User: The target is a putative pre-16S rRNA nuclease from Candidatus Firestonebacteria.

Target sequence: MSLMGIDYGDKRIGVAITDELTGSAHPLKVIQNAVGIREIKKLAEEYGNVEKFVVGMPYNLKSEVAFKAKQVLLWIDKLKKEVNIPVETWDERFSTSEAKDILINADVSRKKRKEVIDKMAACIILQSYVDAQKSGKKGF

Starting nanobody: EVQLVESGGGQVETGGSLRLSCQASGSVSSIVYMAWFRQRPGKEREFVATILIDDGVTTYGSSVKGRFTISRDNAKSTVYLQMNSLKPEDTAVYYCYARQKRRQSWGQGTQVTVSS

Modelled complex:
């Protein structure tokens, strides 16, 4: 069974997936928000064995962050109506140094940098969730 | 279905280099990403490096950052792991891995031994 990590953005959504053996997060795809729920449902069906979505939540101490958190929660409510797969939120502040190291090593050409950043953000979210589960910590 | 064949393992001294190869055959057009994993003595299998097939984006485990490079030759359906600045703790069986959407395939593994 695999986990699917999601980095919600206004224009683009980053997607990552775990391998079934080690549970390591791997970057997968960037999709357009306008069709995001349809594409996420399609990805889950195509990959099968997706047991949970992990959606990053921004820290809410600032007004801008609080607005984005509300947008993510609204999007999650829509996703839950379309899929029979659990959706869990994960605070983006819980990134580990190991997860951030993965992002640094994925640097590629300038013209692909935006897509790489989006994919890697999802990967960081998912990896930090997985790391917390190994130490017995739970997300919110 | 995909079959994976690794090669290039062997023995090398600390600070040395090796290049592992993994040739894929079968339904190679359905591969989404390929990766290297390793199993060190007494440890569980762990992630080393990933490469996405469609755009070549790579990721690396923290323990190999800056020392290992994953690359591909699509014409030969082959993925490589260039291992530089090898340390004794890099001693492991290295496994090639391929992800199709619903399937995951593993190679047989190749031994890398780094002596002091």
């Amino acid at each position: 069974m695999s986990l699917m990590g999601i980095d919600y953005g206004d224009k683009r959504i980053g997607v990552a997936i775990t391998d079934e053996l080690t549970g390591s997060a791997h970057p997968l795809k960037v999709i357009q928000n306008a069709v995001g729920i349809r594409e996420i449902k399609k990805l889950a069906e195509e990959y099968g064995n997706v047991e949970k979505f992990v959606v990053g939540m921004p820290y809410n101490l600032k007004s801008e962050v609080a607005f984005k958190a509300k947008q993510v929660l609204l999007w999650i409510d829509k996703l839950k109506k379309e899929v029979n797969i659990p959706v869990e939120t994960w605070d983006e502040r819980f990134s580990t140094s190991e997860a951030k190291d993965i992002l640094i090593n994925a640097d590629v050409s300038r013209k692909k940098r935006k897509e790489v950043i989006d994919k890697m953000a999802a990967c960081i979210i998912l990896q930090s969730y997985v790391d917390a589960q190994k130490s017995g910590k739970k997300g919110f | 279905e995909v079959q994976l064949v690794e090669s290039g393992g062997g023995q090398v001294e600390t600070g040395g280099s090796l290049r592992l190869s993994c040739q894929a055959s079968g339904s190679v057009s359905s591969i989404v990403y390929m990766a290297w994993f390793r199993q060190r003595p007494g440890k569980e299998r762990e992630f080393v490096a990933t490469i996405l097939i469609d755009d070549g984006v790579t990721t690396y485990g923290s323990s190999v950052k800056g020392r290992f490079t994953i690359s591909r030759d699509n014409a030969k359906s082959t993925v490589y792991l260039q291992m530089n600045s090898l340390k004794p703790e890099d001693t492991a069986v290295y496994y090639c891995y391929a992800r199709q959407k619903r399937r995951q395939s593993w190679g047989q593994g190749t031994q890398v031994t780094v002596s002091s």

Model: Every structure and every gain, loss or lack of change described here is computed rather than measured.

User: Tell me whether swapping the binder's arginine 102 to threonine affects binding.

Model: It seems to: predicted binding weakens. In the starting design, our reference, Arg102 in CDR3 hydrogen-bonds to the backbone of target Glu45. Threonine is probably too short to reach, and the mutant cannot be placed reliably on the target.

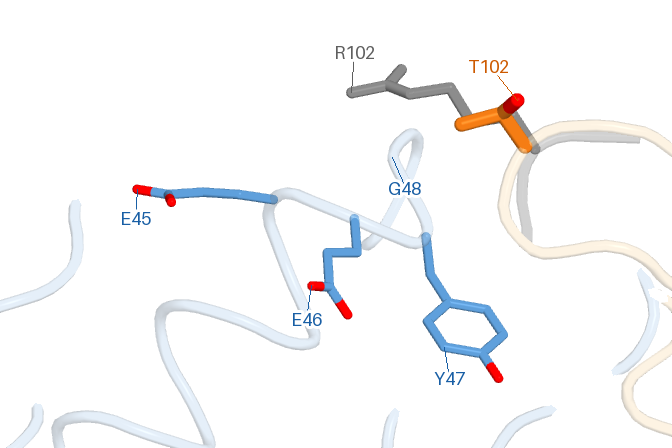
Arginine 102 (gray) to threonine (orange), with target Glu45, Glu46 and Tyr47 in blue. Throughout, dashed lines are the polar contacts of just the one model drawn; only those that persist from model to model count as bonds in the text.

User: If threonine 59 to serine and arginine 99 to leucine were the only differences, would binding remain the same?

Model: No, it is predicted to fall sharply. Thr59 in CDR2 rests against target Pro27, Ile102 and Met120, and Arg99 in CDR3 against target Tyr47. The mutant has no dependable binding arrangement, and neither swap can be blamed alone.

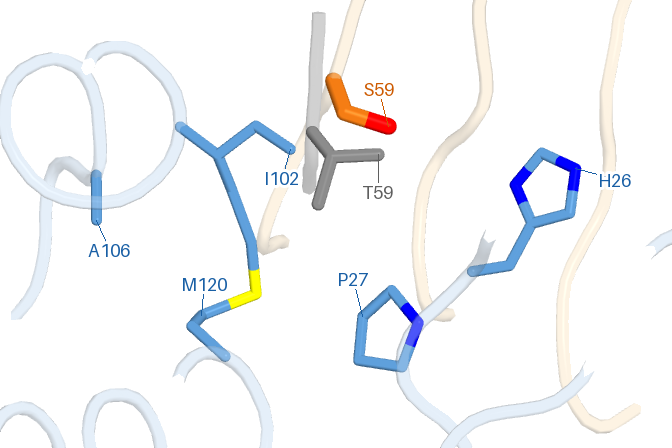
Threonine 59 to serine, near target Pro27, Ile102 and Met120.

User: Classify the effect of tyrosine 33 to phenylalanine on affinity: enhancing, neutral or detrimental?

Model: Enhancing, in the prediction. This CDR1 ring keeps its contact with target His26 and adds target Ile17. Shedding the hydroxyl plausibly suits that nonpolar neighbor. This mutant becomes the reference.

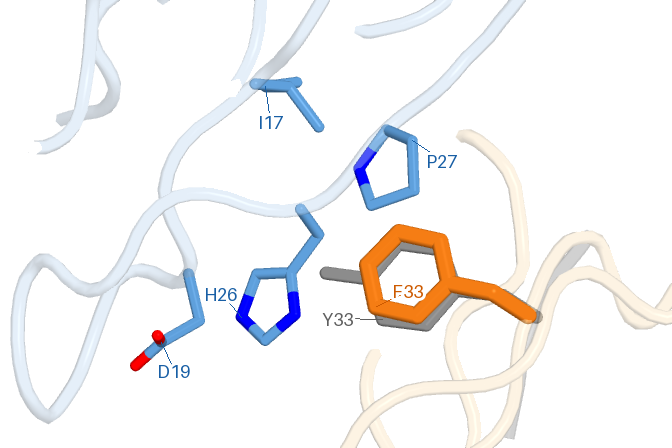
Tyrosine 33 to phenylalanine, beside target Ile17 and His26.

User: Suppose phenylalanine 33 to leucine and leucine 52 to glycine were introduced. What would happen?

Model: Modelled binding weakens greatly. The ring against target Ile17 and His26 goes, as does the CDR2 side chain touching target Pro27, Leu28 and Lys119. Lost nonpolar packing is a likely cause, though the mutant's placement is uncertain.

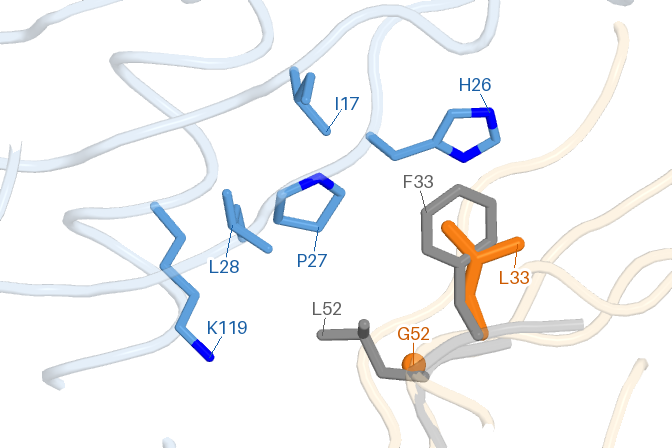
Phenylalanine 33 to leucine and leucine 52 to glycine, with target Ile17, His26, Pro27 and Lys119.

User: I'm worried phenylalanine 33 to isoleucine with arginine 99 to lysine might wreck binding. Should I be?

Model: Yes, binding is predicted to worsen. Ile33 only grazes target Ile17, His26 and their neighbors, suggesting that a branched chain substitutes poorly for a flat ring. Lys99 does meet target Tyr47, but binder Gln104 loses its hydrogen bond to target Glu20. Either swap could be responsible.

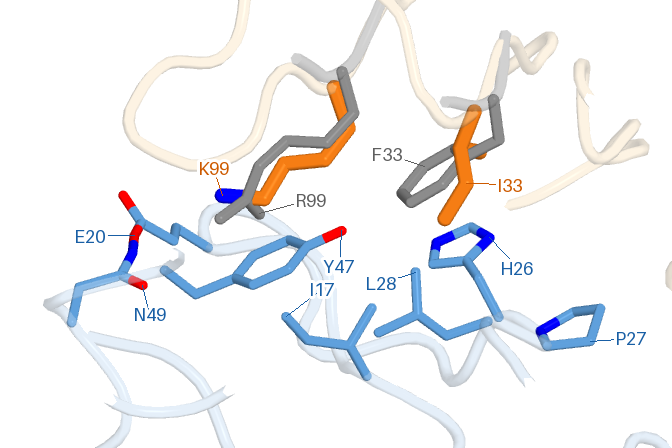
Phenylalanine 33 to isoleucine and arginine 99 to lysine, with target Ile17, Glu20, His26 and Tyr47.

User: Does the mutant with phenylalanine 33 to leucine and arginine 99 to proline retain less affinity than the reference?

Model: Yes, far less is predicted, and no convincing complex emerges. Leucine removes the ring beside target Ile17 and His26. Arg99 only brushes the target in this reference, but proline could distort the CDR3 backbone.

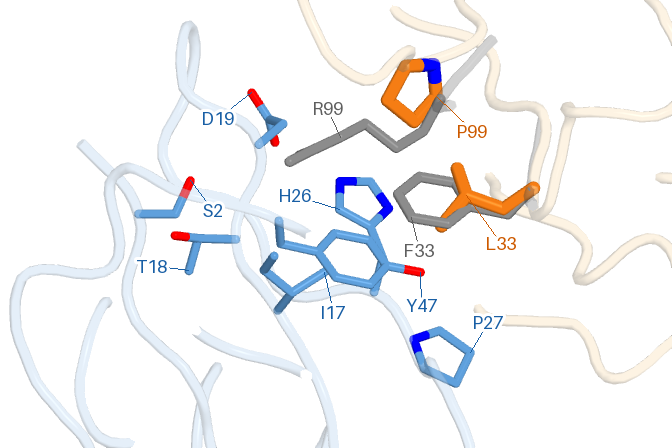
Phenylalanine 33 to leucine and arginine 99 to proline, overlaid on the reference pose near target Ile17, His26 and Tyr47.

User: Tell me whether lysine 101 to proline affects binding.

Model: It doesn't appear to in the prediction. Pro101 in CDR3 still touches target Glu46 and Tyr47 but lacks lysine's salt bridge to Glu46. Binder Arg99 and Arg102 settle against Tyr47, perhaps compensating. The reference keeps lysine.

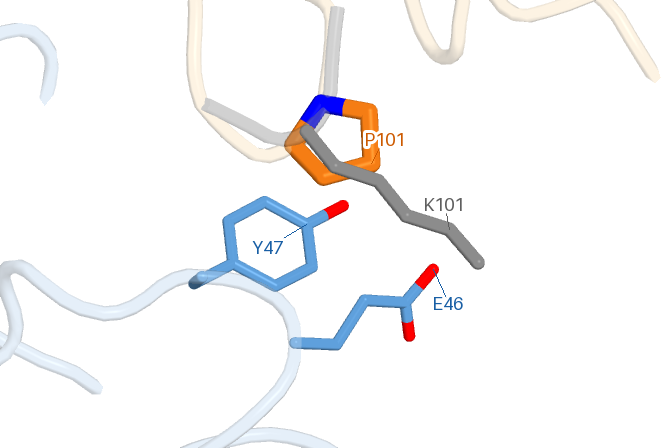
Lysine 101 to proline, beside target Glu46 and Tyr47.

User: If arginine 102 to glycine were the only difference, would binding remain the same?

Model: No, a large decrease is expected. Arg102 hydrogen-bonds to the backbone of target Glu45 and Glu46 and lies against Glu46. Glycine has no side chain for either job and may loosen the loop. The mutant's position is unresolved.

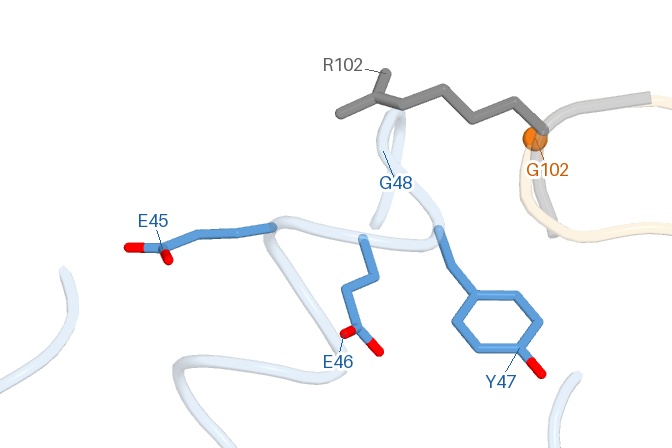
Arginine 102 to glycine, overlaid on the reference pose near target Glu45 and Glu46.

User: How would you classify phenylalanine 33 to arginine with threonine 50 to serine?

Model: Strongly detrimental, as modelled, with no trustworthy placement. Arginine brings charge where the ring meets target Ile17 and His26. Thr50 in CDR2 both touches and hydrogen-bonds to His26, and serine keeps its hydroxyl but drops its methyl. Both swaps may erode packing there.

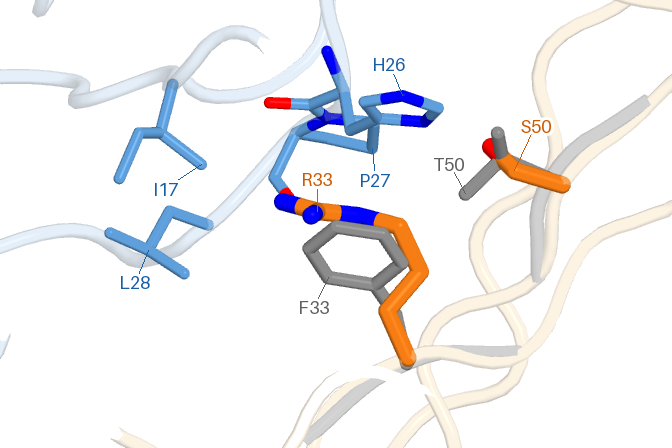
Phenylalanine 33 to arginine and threonine 50 to serine, overlaid on the reference pose near target Ile17 and His26.

User: Suppose threonine 58 to isoleucine and arginine 99 to serine were introduced. What then?

Model: Predicted binding drops steeply. Thr58 in CDR2 only skims target Met120, and Arg99 lightly touches target Thr18, Tyr47 and nearby residues. The mutant gives no reliable complex, and these faint contacts don't explain so large a loss.

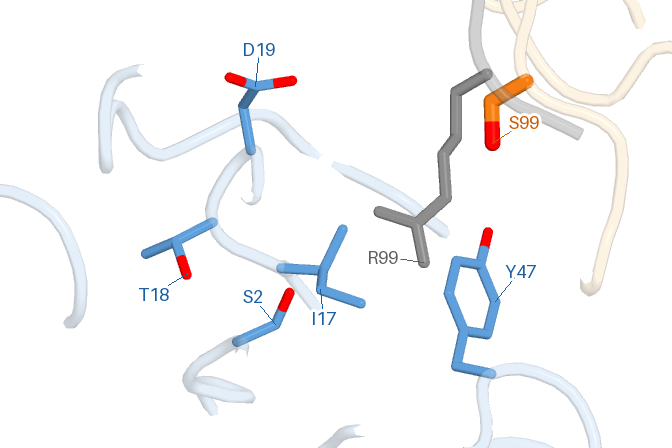
Arginine 99 to serine, near target Thr18, Asp19 and Tyr47.

User: Should I worry about threonine 59 to tryptophan with arginine 99 to valine?

Model: Yes, binding is predicted to be much worse. Tryptophan may crowd the spot where Thr59 meets target Pro27, while valine lacks arginine's reach and charge. With the mutant's placement unsettled, both explanations are tentative.

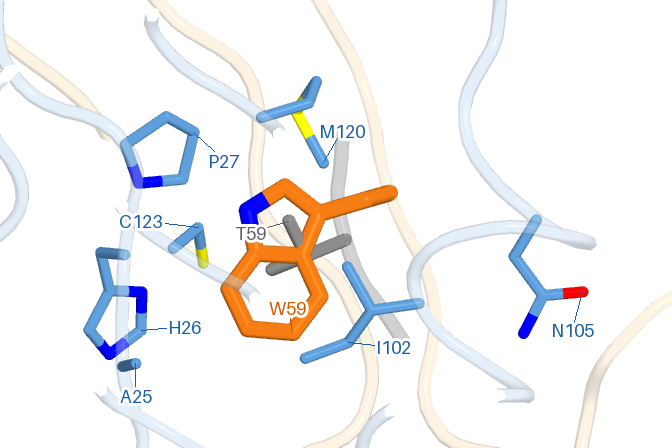
Threonine 59 to tryptophan, near target Pro27, Ile102 and Met120.

User: Does the mutant with threonine 50 to asparagine and threonine 59 to leucine retain less affinity than the reference?

Model: No, it is predicted to hold more. Asn50 preserves the hydrogen bond to target His26. Position 59 trades target Pro27 for Lys100 and Met120, whose long side chains plausibly offer leucine nonpolar surface. Binder Thr58 gains a hydrogen bond to the backbone of target Leu103, and binder Arg99 and Arg102 close onto target Tyr47, although Phe33 loses target Ile17. This mutant becomes the reference.

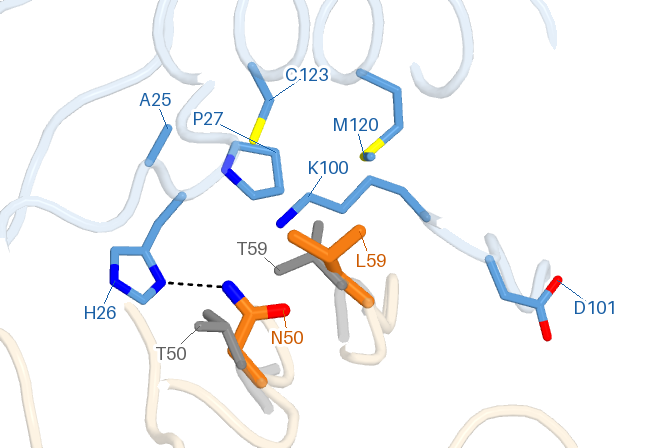
Threonine 50 to asparagine and threonine 59 to leucine, with target His26, Lys100 and Met120.

User: Tell me whether leucine 52 to isoleucine with arginine 99 to glutamine affects binding.

Model: It seems to: computed binding weakens greatly, leaving no credible complex. Leu52 lies against target Pro27 and Lys119, while Arg99 now hydrogen-bonds to the backbone of target Thr18 and touches Tyr47. Isoleucine's different branching or glutamine's shorter, neutral side chain could upset these contacts.

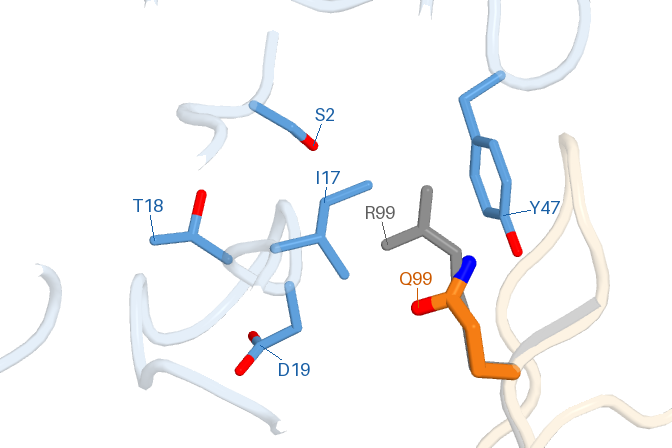
Arginine 99 to glutamine, near target Thr18 and Tyr47.

User: If asparagine 50 to threonine and glutamine 104 to glutamate were the only differences, would binding remain the same?

Model: Yes, it is predicted to stay about level. Either residue at 50 hydrogen-bonds to target His26. Glu104 in CDR3 keeps the backbone hydrogen bond to target Glu20 but loses the side-chain one, and puts negative charge beside acidic Asp19 and Glu20. Binder Thr58 also loses its bond to target Leu103, but gains such as Phe33 meeting target Ile17 and Leu28 may offset the costs. Neither swap is kept.

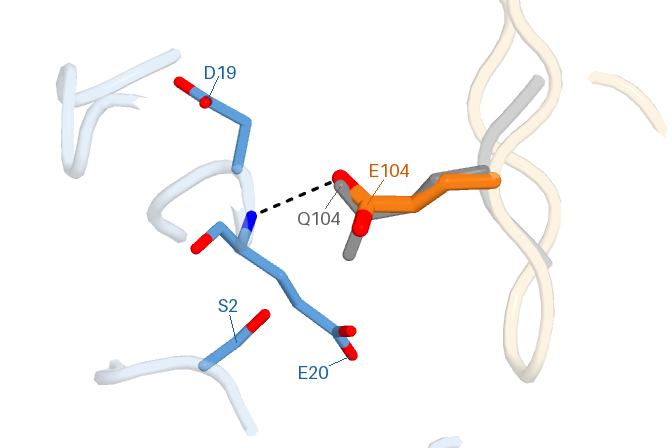
Glutamine 104 to glutamate, beside target Asp19 and Glu20.

User: Classify leucine 59 to threonine: enhancing, neutral or detrimental?

Model: Detrimental, by prediction. Threonine keeps target Met120 but exchanges Lys100 for Pro27. Binder Thr58 loses its bond to target Leu103, and framework Lys65 leaves target Asp101. This lone reversal shows that leucine contributes, perhaps by seating its neighbors, so it stays.

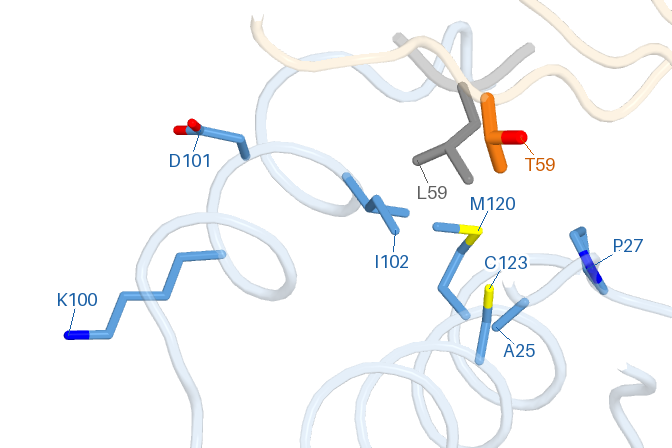
Leucine 59 to threonine, near target Pro27, Lys100, Asp101 and Met120.

User: Suppose arginine 99 to isoleucine were introduced. What would happen?

Model: Binding is expected to weaken severely, with no clear placement. Isoleucine's side chain cannot hydrogen-bond to the backbone of target Thr18 and may fall short of Tyr47. Since this swap stands alone, it suggests that losing Arg99 also hurts the earlier paired mutants.

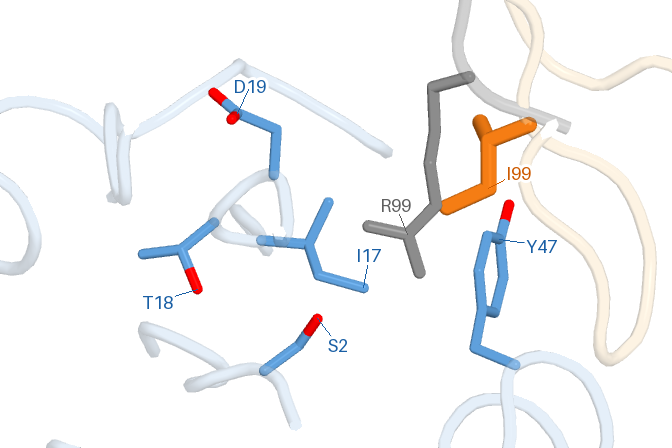
Arginine 99 to isoleucine, near target Thr18 and Tyr47.

User: Which design is best overall?

Model: The reference carrying tyrosine 33 to phenylalanine, threonine 50 to asparagine and threonine 59 to leucine. It is predicted to bind far better than the starting design, with a confidently modelled interface.

Final sequence: EVQLVESGGGQVETGGSLRLSCQASGSVSSIVFMAWFRQRPGKEREFVANILIDDGVTLYGSSVKGRFTISRDNAKSTVYLQMNSLKPEDTAVYYCYARQKRRQSWGQGTQVTVSS

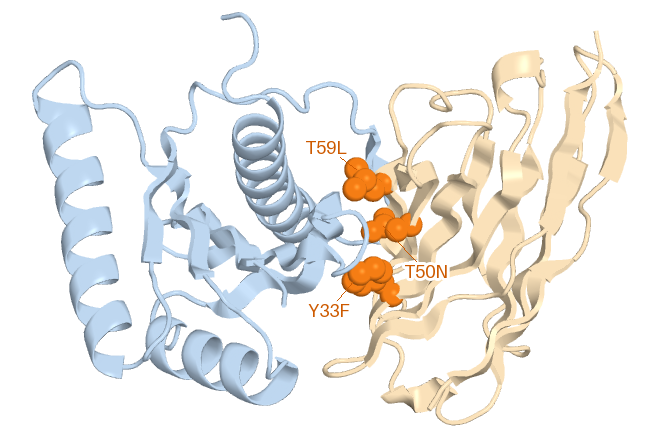
The final complex, with the target pale blue, the binder pale orange and the swapped side chains as orange spheres.

User: What does this target want from a binder?

Model: The predictions favor phenylalanine at binder position 33 and a hydrogen-bonding asparagine or threonine at 50, both facing target His26. They favor leucine at 59 against target Lys100 and Met120, and arginines at 99 and 102 reaching the target backbone at Thr18, Glu45 and Glu46. Leu52 seems worth keeping, though it is never swapped alone. Untested support comes from binder Asp55, salt-bridged to target Lys119, and framework Phe37, Arg45, Phe47 and Trp106, which line the target between Asp19 and His26.

Binder position 101 tolerates proline, and 104 accepts glutamate, at least alongside Thr50. The predictions discourage replacing Arg99, shortening Arg102 or returning 59 to threonine and, on evidence from paired swaps only, giving up the ring at 33.